# Substitutions in a nanobody against a HAD family hydrolase

The target is a HAD family hydrolase.

Target sequence: MSATYDAVVFDNDGVLTTLTDREVLLEAITDAFREVGVAEPPAEQVRTLLGPDVDSVRRIARDHGVDAEALWEARERAAVTAQFEELVAGRKRPYEDIAILEELEVPTGVVSNNQHETIANVLEQCDLAEFDVWYGREPSLEGIARKKPEPYYLERAIDDLGATNPLYVGDSPVDVIAADAAGVDAAFVRRDHRLESEPPTDPEPTYEIDSLEEIRPLV

Starting nanobody sequence: QVQLQESGGGLVQAGGSLTLSCAVSGLTLRIYSVGWFRQAPGKEREFVAAIRWWIDFTYYTDSVKGRFTISRDNAKNTVFLQMNSLKPEDTAVYYCAAQDVWELGTRLKRFDYNYWGQGTQVTVSS

Folding the sequences together gives this model.
């Protein structure tokens, strides 16, 4: 069994930085509805826009007689702004074990379901600008369709890195599914928010780790 | 398809003030930052100031700090450059420019700008 990977690609939320509080995102989404003229959006629609598919965005827009692109644009702007405030305030912060990144001697990348601009903000505010490539979601409805568990952004990152045997590191089932679909090994990292969750089983990750330090012997 | 249109240039006496405007249109969700560059006759284009499109974060070249202020009004899709205490050496064509957020992350340099306006002349007389 080969344990020598020629690149490592990381998820962000729950891997490099802590999660953004759910209530912060819900408030941002509520503000986005107000921006496009929906003063009192139904709570279920606000929750749906936490992680929608394209059809959900279009349905919600139709329900209110607003343009779907405008609604999604407002939602993304509000979420980027709110998450930036959390980063500056220190309420969204890097995990201590990201220090291992300085010791890795292979190319590294980031692939995240968060907005591409939010990942740019994370890398700048947390002083993590040493990645060779990184992708969040495109700022469009297409980005919703291409996010994990779809392998699209992971495949792009791997191609850009020129890697033939990369490892993907994530904290959720969609990470393992995307890695499997891309034909690469996955490490599933258990953070505090996953301590009570069962590990993914369909597919199973290649490794289950408790700290990013456990990646060092694999590269 | 981000489009940029400068206005507000003109002739002003040394010590005076001038406000430049940059109207931004097109896919504004794609914008990471908007900035100003200038080019004096016979010189290379140089960075002046930039502002992040969605957050309050600004950058200035040293020679303009304390004299120039960059700001934005997202409701009007406009970026402003307030130029105070103008000097003859500030004479240049001023260009508005924008970074595409999607072009970051594939080893693009942080200050590479993807979209450019046509420029507006600022002339500071002694």
């Amino acid at each position: 069994m080969s344990a020598t990977y020629d690149a490592v690609v990381f998820d962000n939320d729950g891997v490099l930085t802590t999660l953004t509080d759910r209530e912060v995102l819900l408030e941002a989404i509520t503000d986005a509805f107000r921006e496009v003229g929906v003063a009192e959006p139904p709570a279920e629609q606000v929750r749906t826009l936490l992680g929608p598919d394209v059809d959900s965005v279009r349905r919600i827009a139709r329900d209110h007689g607003v343009d779907a692109e405008a609604l999604w644009e407002a939602r993304e702007r509000a979420a980027v702004t709110a998450q930036f405030e959390e980063l500056v305030a220190g309420r969204k912060r890097p995990y201590e074990d990201i220090a291992i990144l300085e010791e890795l001697e292979v190319p590294t990348g980031v692939v995240s379901n968060n907005q591409h601009e939010t990942i740019a903000n994370v890398l700048e505010q947390c002083d993590l600008a040493e990645f060779d490539v990184w992708y969040g979601r495109e700022p469009s409805l297409e980005g919703i369709a291409r996010k994990k568990p779809e392998p699209y952004y992971l495949e792009r990152a791997i191609d850009d890195l020129g890697a033939t045997n990369p490892l993907y590191v994530g904290d959720s089932p969609v990470d393992v599914i995307a890695a499997d679909a891309a034909g690469v090994d996955a490490a599933f990292v258990r953070r505090d928010h996953r301590l009570e969750s069962e590990p993914p089983t369909d597919p199973e990750p290649t490794y289950e780790i408790d700290s990013l330090e456990e990646i060092r012997p694999l590269v | 398809q981000v489009q940029l249109q400068e206005s507000g240039g003109g002739l002003v006496q040394a010590g005076g003030s001038l406000t430049l405007s940059c109207a931004v249109s097109g896919l504004t969700l794609r914008i990471y930052s908007v900035g100003w560059f200038r080019q004096a006759p016979g010189k290379e284009r140089e960075f002046v100031a930039a502002i992040r499109w969605w957050i309050d974060f600004t950058y200035y070249t040293d020679s303009v700090k304390g004299r120039f202020t960059i700001s934005r009004d997202n409701a009007k899709n406009t970026v402003f450059l307030q130029m105070n205490s103008l000097k003859p050496e500030d004479t240049a064509v001023y260009y508005c420019a924008a970074q595409d957020v999607w072009e970051l992350g594939t080893r693009l340099k942080r200050f590479d700008y993807n979209y450019w306006g046509q420029g507006t002349q600022v002339t500071v007389s002694s």

All structures and binding effects described here are inferred by computation rather than observed in experiments.

## 1. Position 54

In the binder's CDR2 loop, Trp54 rests against the target's Arg77. With isoleucine in place of Trp54, how does binding compare with that of the starting design?

The candidate is predicted to bind far more tightly, and it becomes the template, the design on which further substitutions are made. Ile54 keeps the Arg77 contact and adds Val80 on the same target helix, although binder Arg110 loses its salt bridge to target Glu124. A compact, branched side chain probably fits this helical surface better than a broad ring.

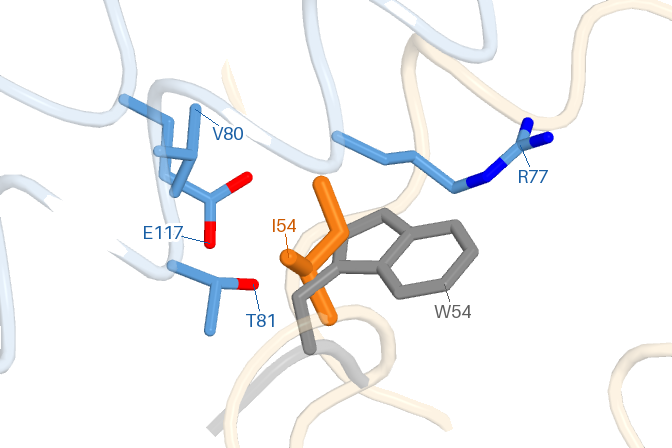
Isoleucine (orange) in place of Trp54 (gray), with target residues Arg77, Val80, Thr81 and Glu117 in blue. In every panel, a dashed line is a polar contact in that particular model; the text goes by what most predictions agree on, which may be fewer bonds.

## 2. Position 29

Leu29 in CDR1 touches the target's Glu73, Glu76 and Pro139. Does isoleucine in place of Leu29 strengthen or weaken the complex?

It is predicted to do neither, so the template stands. Ile29 reaches only Glu73, which suggests that the contacts with Glu76 and Pro139 contribute little.

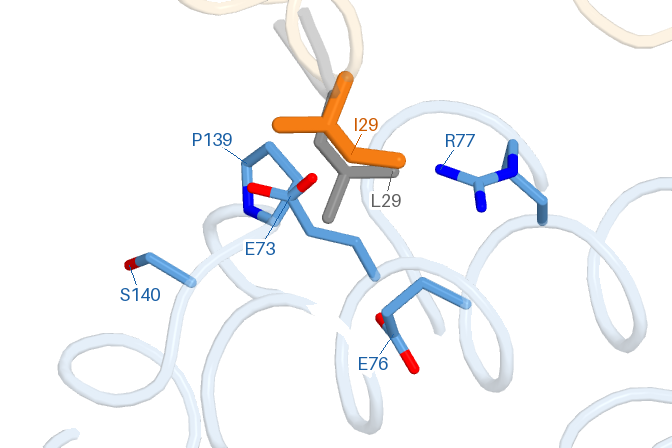
Isoleucine in place of Leu29, near target Glu73, Glu76 and Pro139.

## 3. Positions 54 and 106

The binder's Ile54 lies against target Arg77 and Val80, and Thr106 in CDR3 against target Asp132 and Val133. Do glutamine in place of Ile54 and leucine in place of Thr106 bring about stronger binding?

No, predicted binding weakens sharply, and both are discarded. Gln54 touches target Arg77 and Glu117 and makes a backbone hydrogen bond to Thr81, but leaves Val80. Leu106 keeps threonine's partners, and binder Tyr59 gains a hydrogen bond to target Glu124. Lost nonpolar packing at Val80 is a plausible cause, though the effects of the two substitutions cannot be separated.

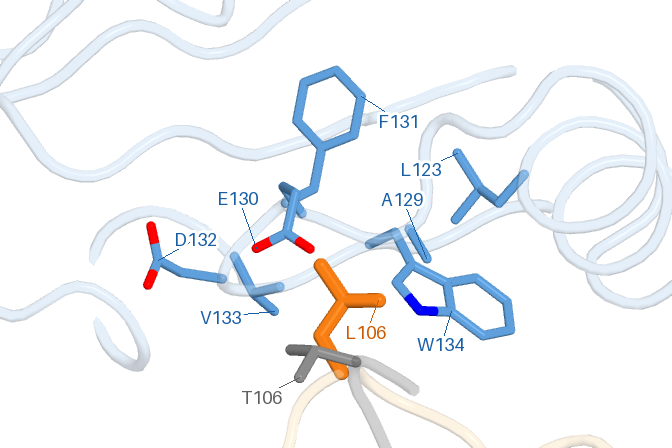
Leucine in place of Thr106, with target residues including Asp132, Val133 and Trp134.

## 4. Position 31

Ile31 in CDR1 only grazes the target's Glu117. What is the binding verdict on alanine in place of Ile31?

Unfavorable: modelled binding is weaker, so Ile31 stays. Ala31 grazes Glu117 too, while binder Tyr59 gains a hydrogen bond and Arg110 a salt bridge, both with target Glu124. These contacts do not explain the loss. The larger side chain may help support the binder's own loops.

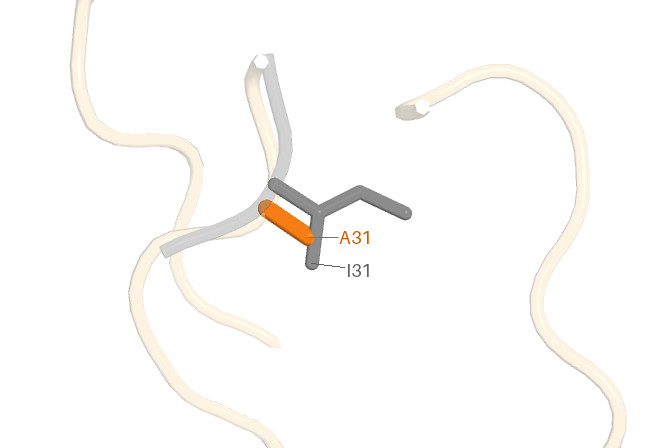
Alanine in place of Ile31, with no target residue near enough to be drawn.

## 5. Position 29

The template's Leu29 meets target Glu73, Glu76 and Pro139. Is serine in place of Leu29 a gain-of-affinity substitution?

No, computed affinity is about the same, and leucine is retained. Ser29 contacts Glu73 alone, as isoleucine does. Since a small polar residue serves about as well as either hydrophobic one, burying nonpolar surface here seems unimportant.

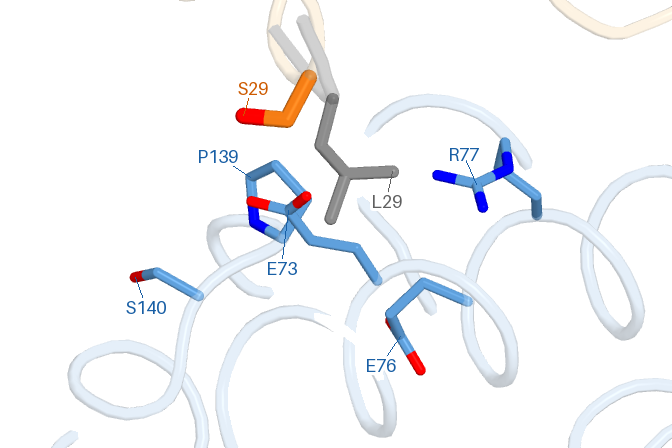
Serine in place of Leu29, beside target Glu73, Glu76 and Pro139.

## 6. Position 55

Ile55 in CDR2 sits against the target's Phe84. How does a candidate with aspartate in place of Ile55 bind compared with the template?

It is predicted to bind far more weakly and is set aside. Its placement on the target is too uncertain for new contacts to be described. A likely reason for the loss is that a carboxylate is costly to strip of water and makes a poor partner for a nonpolar ring.

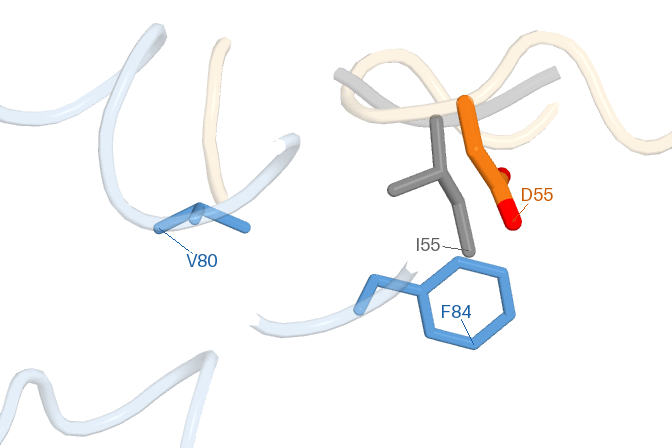
Aspartate in place of Ile55, with the variant overlaid on the template's pose beside target Val80 and Phe84.

## 7. Position 105

Gly105 in CDR3 makes a backbone hydrogen bond to the target's Trp134. Does serine in place of Gly105 strengthen or weaken the complex?

Neither, according to the prediction, and the template is unchanged. Ser105 hydrogen-bonds to target His116 and the Trp134 backbone and leans on Tyr135. Binder Trp102 also reaches target Arg156, and binder Arg107 bonds to the backbone of target Glu130. However, binder Thr106 and Leu108 lose touch with target Asp132 and Glu124, respectively, so gains and losses may cancel.

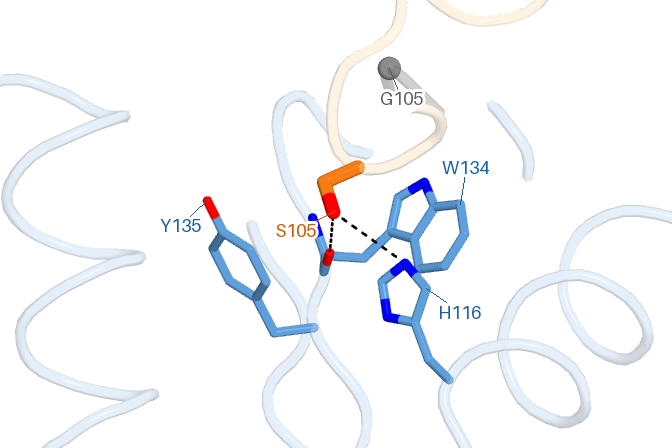
Serine in place of Gly105, with the earlier binder overlaid on the new pose near target His116, Trp134 and Tyr135.

## 8. Position 30

Arg30 in CDR1 lies against the target's Pro139. Does leucine in place of Arg30 bring about stronger binding than the template's?

No, binding is expected to weaken, and arginine stays. Leu30 has no lasting contact with the target. Binder Trp102 gains target Arg137, and Leu104 and Gly105 gain backbone bonding to target Trp134, but binder Leu29, Thr106 and Leu108 part from target Glu76, Asp132 and Glu124, respectively. Arginine's reach, or its charge near an acidic surface, may matter, though the scattered changes leave the cause uncertain.

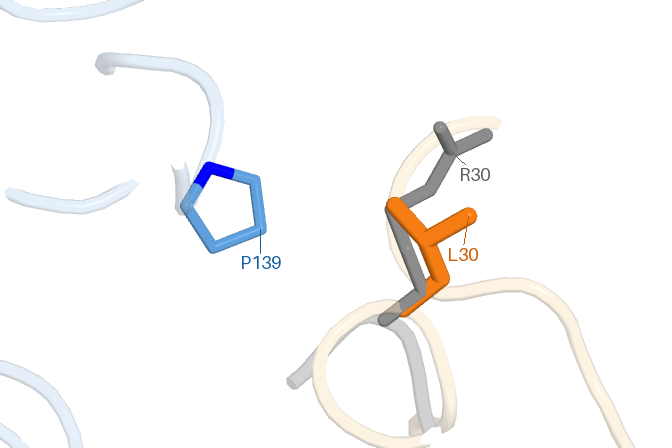
Leucine in place of Arg30, with target Pro139.

## 9. Positions 52 and 54

In CDR2, Arg52 forms a salt bridge with target Glu117 and a hydrogen bond with Asn121, while Ile54 covers target Arg77 and Val80. What is the verdict on asparagine in place of Arg52 together with phenylalanine in place of Ile54?

Strongly unfavorable: predicted binding is much weaker, and neither is kept. Asn52 finds no stable partner. Phe54 touches target Arg77 and makes a backbone hydrogen bond to Thr81, but misses Val80. Binder Tyr32 gains target Ala120 and Asn121, while binder Leu29, Arg30 and Thr106 lose contacts. Both the missing salt bridge and the return of a ring at position 54 could hurt, and this candidate isolates neither.

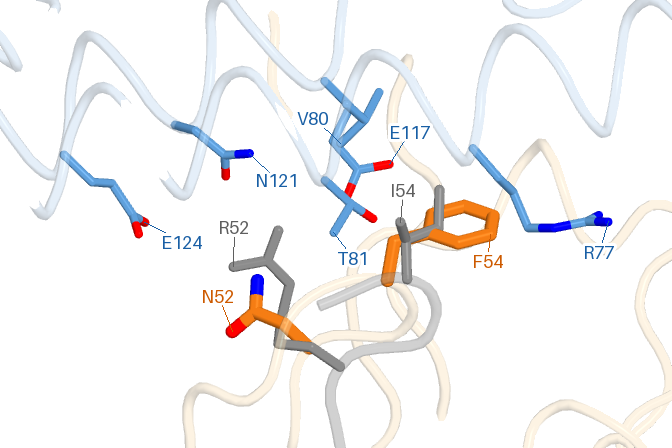
Asparagine in place of Arg52 and phenylalanine in place of Ile54, with target Arg77, Val80, Thr81, Glu117 and Asn121.

## 10. Positions 57 and 105

Phe57 in CDR2 just brushes the target's Phe84, and Gly105 in CDR3 bonds through its backbone to target Trp134. Do leucine in place of Phe57 and arginine in place of Gly105 give a gain in affinity?

Yes, computed affinity improves, and this candidate becomes the template. Leu57 settles against Phe84. Arg105 lies along target His116 and Tyr135, hydrogen-bonds to Tyr135 and pairs backbone to backbone with Trp134, though it approaches the like charge of target Arg156.

Nearby, binder Leu104 gains backbone hydrogen bonds to target His116 and Trp134. Binder Trp102 picks up target Pro139 as Arg30 lets it go, and binder Thr106 and Leu108 also lose contacts. Closer packing at Phe84, a better seated CDR3, or both could account for the gain.

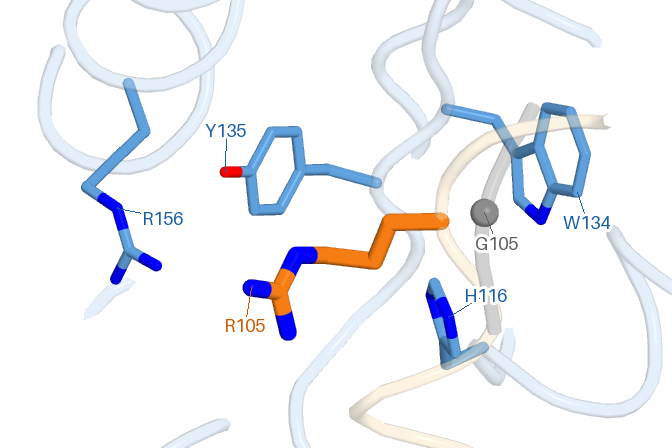
Arginine in place of Gly105, with the earlier binder overlaid on the new pose near target His116, Trp134, Tyr135 and Arg156.

## 11. Position 108

Leu108 in CDR3 now has no consistent contact with the target. How does a candidate with tyrosine in place of Leu108 compare with the template?

It is modelled to bind about as well and is not adopted. Tyr108 only skims target Asp132, while binder Arg107 gains contact with target Trp134. The ring probably lies too far toward the rim to bury much surface.

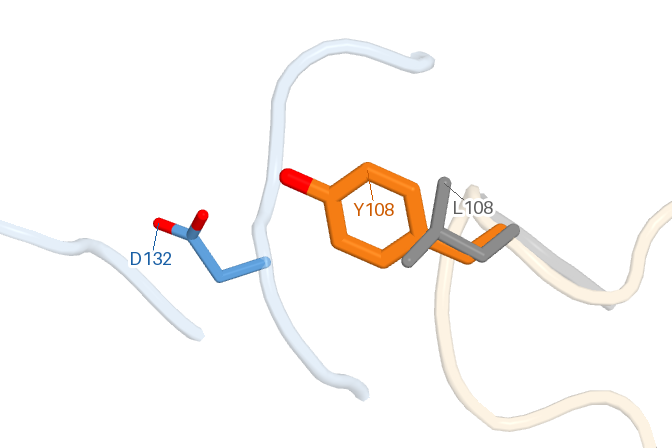
Tyrosine in place of Leu108, with target Asp132.

## 12. Position 33

Ser33 in CDR1 has no regular partner on the target. Does threonine in place of Ser33 strengthen or weaken the complex?

It does neither in the prediction, so serine remains. Thr33 is likewise without a partner, and its extra methyl group appears to be accommodated without affecting the interface.

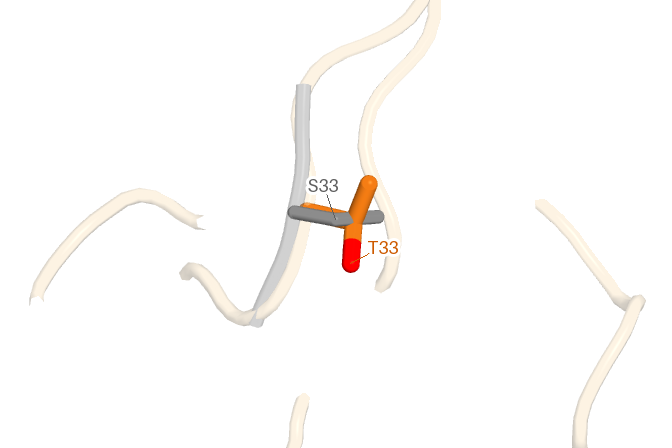
Threonine in place of Ser33, with no target residue close enough to show.

## 13. Position 55

The binder's Ile55 presses on the target's Phe84. Does glycine in place of Ile55 bring about stronger binding?

No, modelled binding falls steeply, and isoleucine is kept. Gly55 hardly reaches Phe84. Binder Ile54 gains target Thr81, while binder Leu104 loses its packing against target Trp134. Taken with the aspartate result, this suggests that position 55 needs nonpolar bulk against Phe84. Glycine may also loosen the loop.

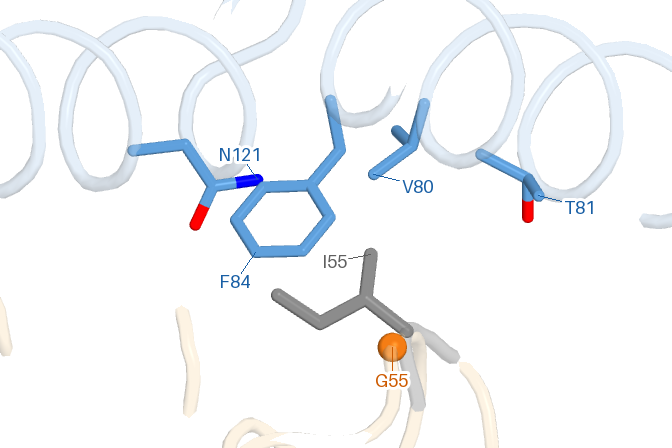
Glycine in place of Ile55, with target Val80, Thr81, Phe84 and Asn121.

## 14. Position 57

The binder's Leu57 also rests on target Phe84. What is the binding verdict on glutamate in place of Leu57?

Indifferent: no real change is predicted, and leucine stays. Glu57 still lies against Phe84, perhaps using its methylene groups while the carboxylate faces water. Position 57 thus seems much more tolerant of an acidic residue than position 55, although both meet the same ring.

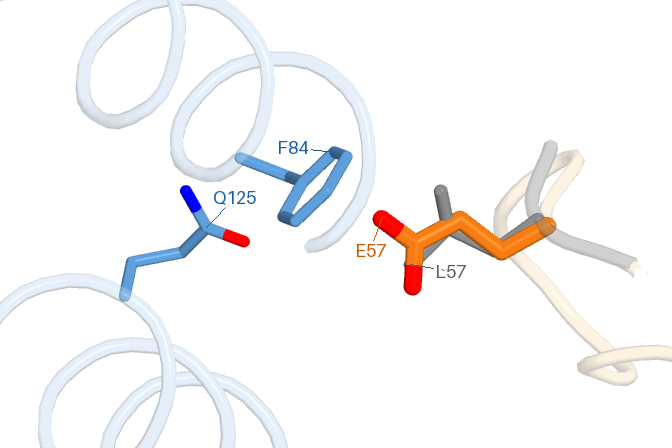
Glutamate in place of Leu57, beside target Phe84 and Gln125.

## 15. Position 107

Arg107 in CDR3 forms a salt bridge with target Asp132 and a hydrogen bond to the backbone of target Glu130. Is serine in place of Arg107 a gain-of-affinity substitution?

No, expected affinity is essentially unchanged, and the template holds. Ser107 gives up both interactions and only brushes target Ala129, Phe131 and Trp134, while binder Thr106 gains target Val133. The salt bridge may be worth little because water can satisfy both charges nearly as well.

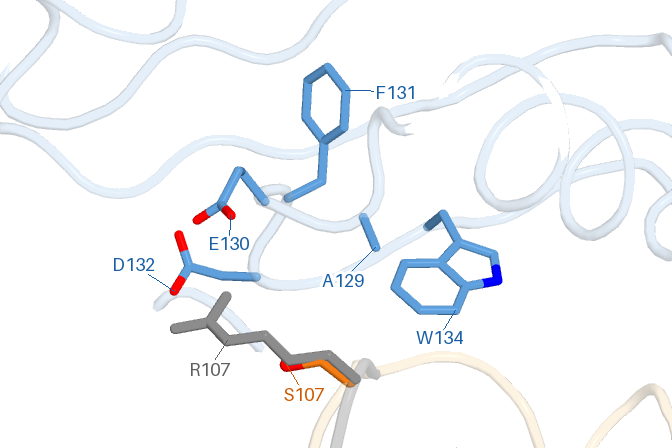
Serine in place of Arg107, with target Ala129, Glu130, Phe131, Asp132 and Trp134.

## 16. Positions 29 and 105

Binder Leu29 touches target Glu73, Glu76 and Pro139, while binder Arg105 engages target His116, Trp134 and Tyr135, close to Arg156. How does binding compare with the template's given glutamate in place of Leu29 and asparagine in place of Arg105?

It is predicted to be about equal, and neither substitution is carried forward. Glu29 touches Glu73 despite their like charges. Asn105 keeps the Trp134 backbone pairing and the Tyr135 interactions, losing the His116 contact but avoiding repulsion from Arg156. Binder Tyr32 loses its hydrogen bond to target Glu124, and binder Trp102 leaves target Pro139. Arginine seems dispensable at position 105, although opposing effects could be hidden in the pair.

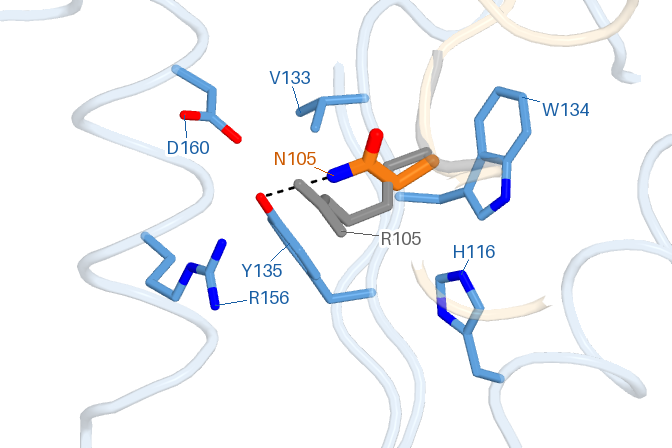
Asparagine in place of Arg105, with target His116, Trp134, Tyr135 and Arg156.

## 17. Position 29

Leu29 of the template still contacts target Glu73, Glu76 and Pro139. Does proline in place of Leu29 strengthen or weaken the complex?

Its computed strength hardly differs, so the template remains. Pro29 touches only Glu73, and binder Tyr32 loses its hydrogen bond to target Glu124. That even a backbone-constraining residue is tolerated suggests the target asks little of this position.

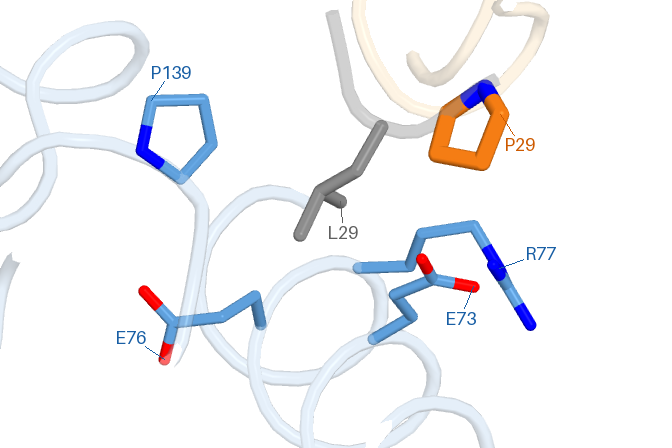
Proline in place of Leu29, near target Glu73, Glu76, Arg77 and Pro139.

## The resulting design

The best design overall has isoleucine in place of Trp54, leucine in place of Phe57 and arginine in place of Gly105. It is predicted to bind far better than the starting nanobody, and its interface is modelled with confidence.

Final sequence: QVQLQESGGGLVQAGGSLTLSCAVSGLTLRIYSVGWFRQAPGKEREFVAAIRWIIDLTYYTDSVKGRFTISRDNAKNTVFLQMNSLKPEDTAVYYCAAQDVWELRTRLKRFDYNYWGQGTQVTVSS

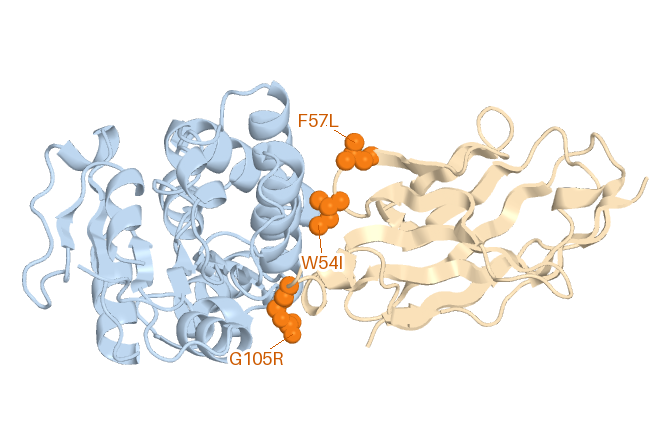
The whole final complex, with the target pale blue, the binder pale orange and the side chains that differ from the start as orange spheres.

## What this target wants from a binder

The predictions favor aliphatic CDR2 side chains against the target helix bearing Arg77, Val80 and Phe84. Isoleucine at binder positions 54 and 55 has the clearest support, while position 57 accepts leucine or glutamate. They also favor keeping binder Arg52 opposite target Glu117 and Asn121, though it is changed only as part of a pair.

In CDR3, the favored design makes backbone hydrogen bonds from Val101, Leu104 and Arg105 to the patch formed by target His116 and Trp134. Arginine or asparagine at binder position 105 can also bond to target Tyr135. Binder Trp102 nestles among target His116, Tyr135, Glu138, Pro139 and Tyr153, and Tyr32 in CDR1 meets target Glu117 and Glu124. Positions 32, 101, 102 and 104 are never varied, so their importance is inferred from contacts alone.

The predictions disfavor tryptophan at binder position 54, aspartate or glycine at 55, leucine at 30 and alanine at 31. Glutamine and phenylalanine at 54 are suspect too, though each appears only alongside another substitution. Positions 29, 33, 107 and 108 tolerate the substitutions tried but show no predicted gain from them.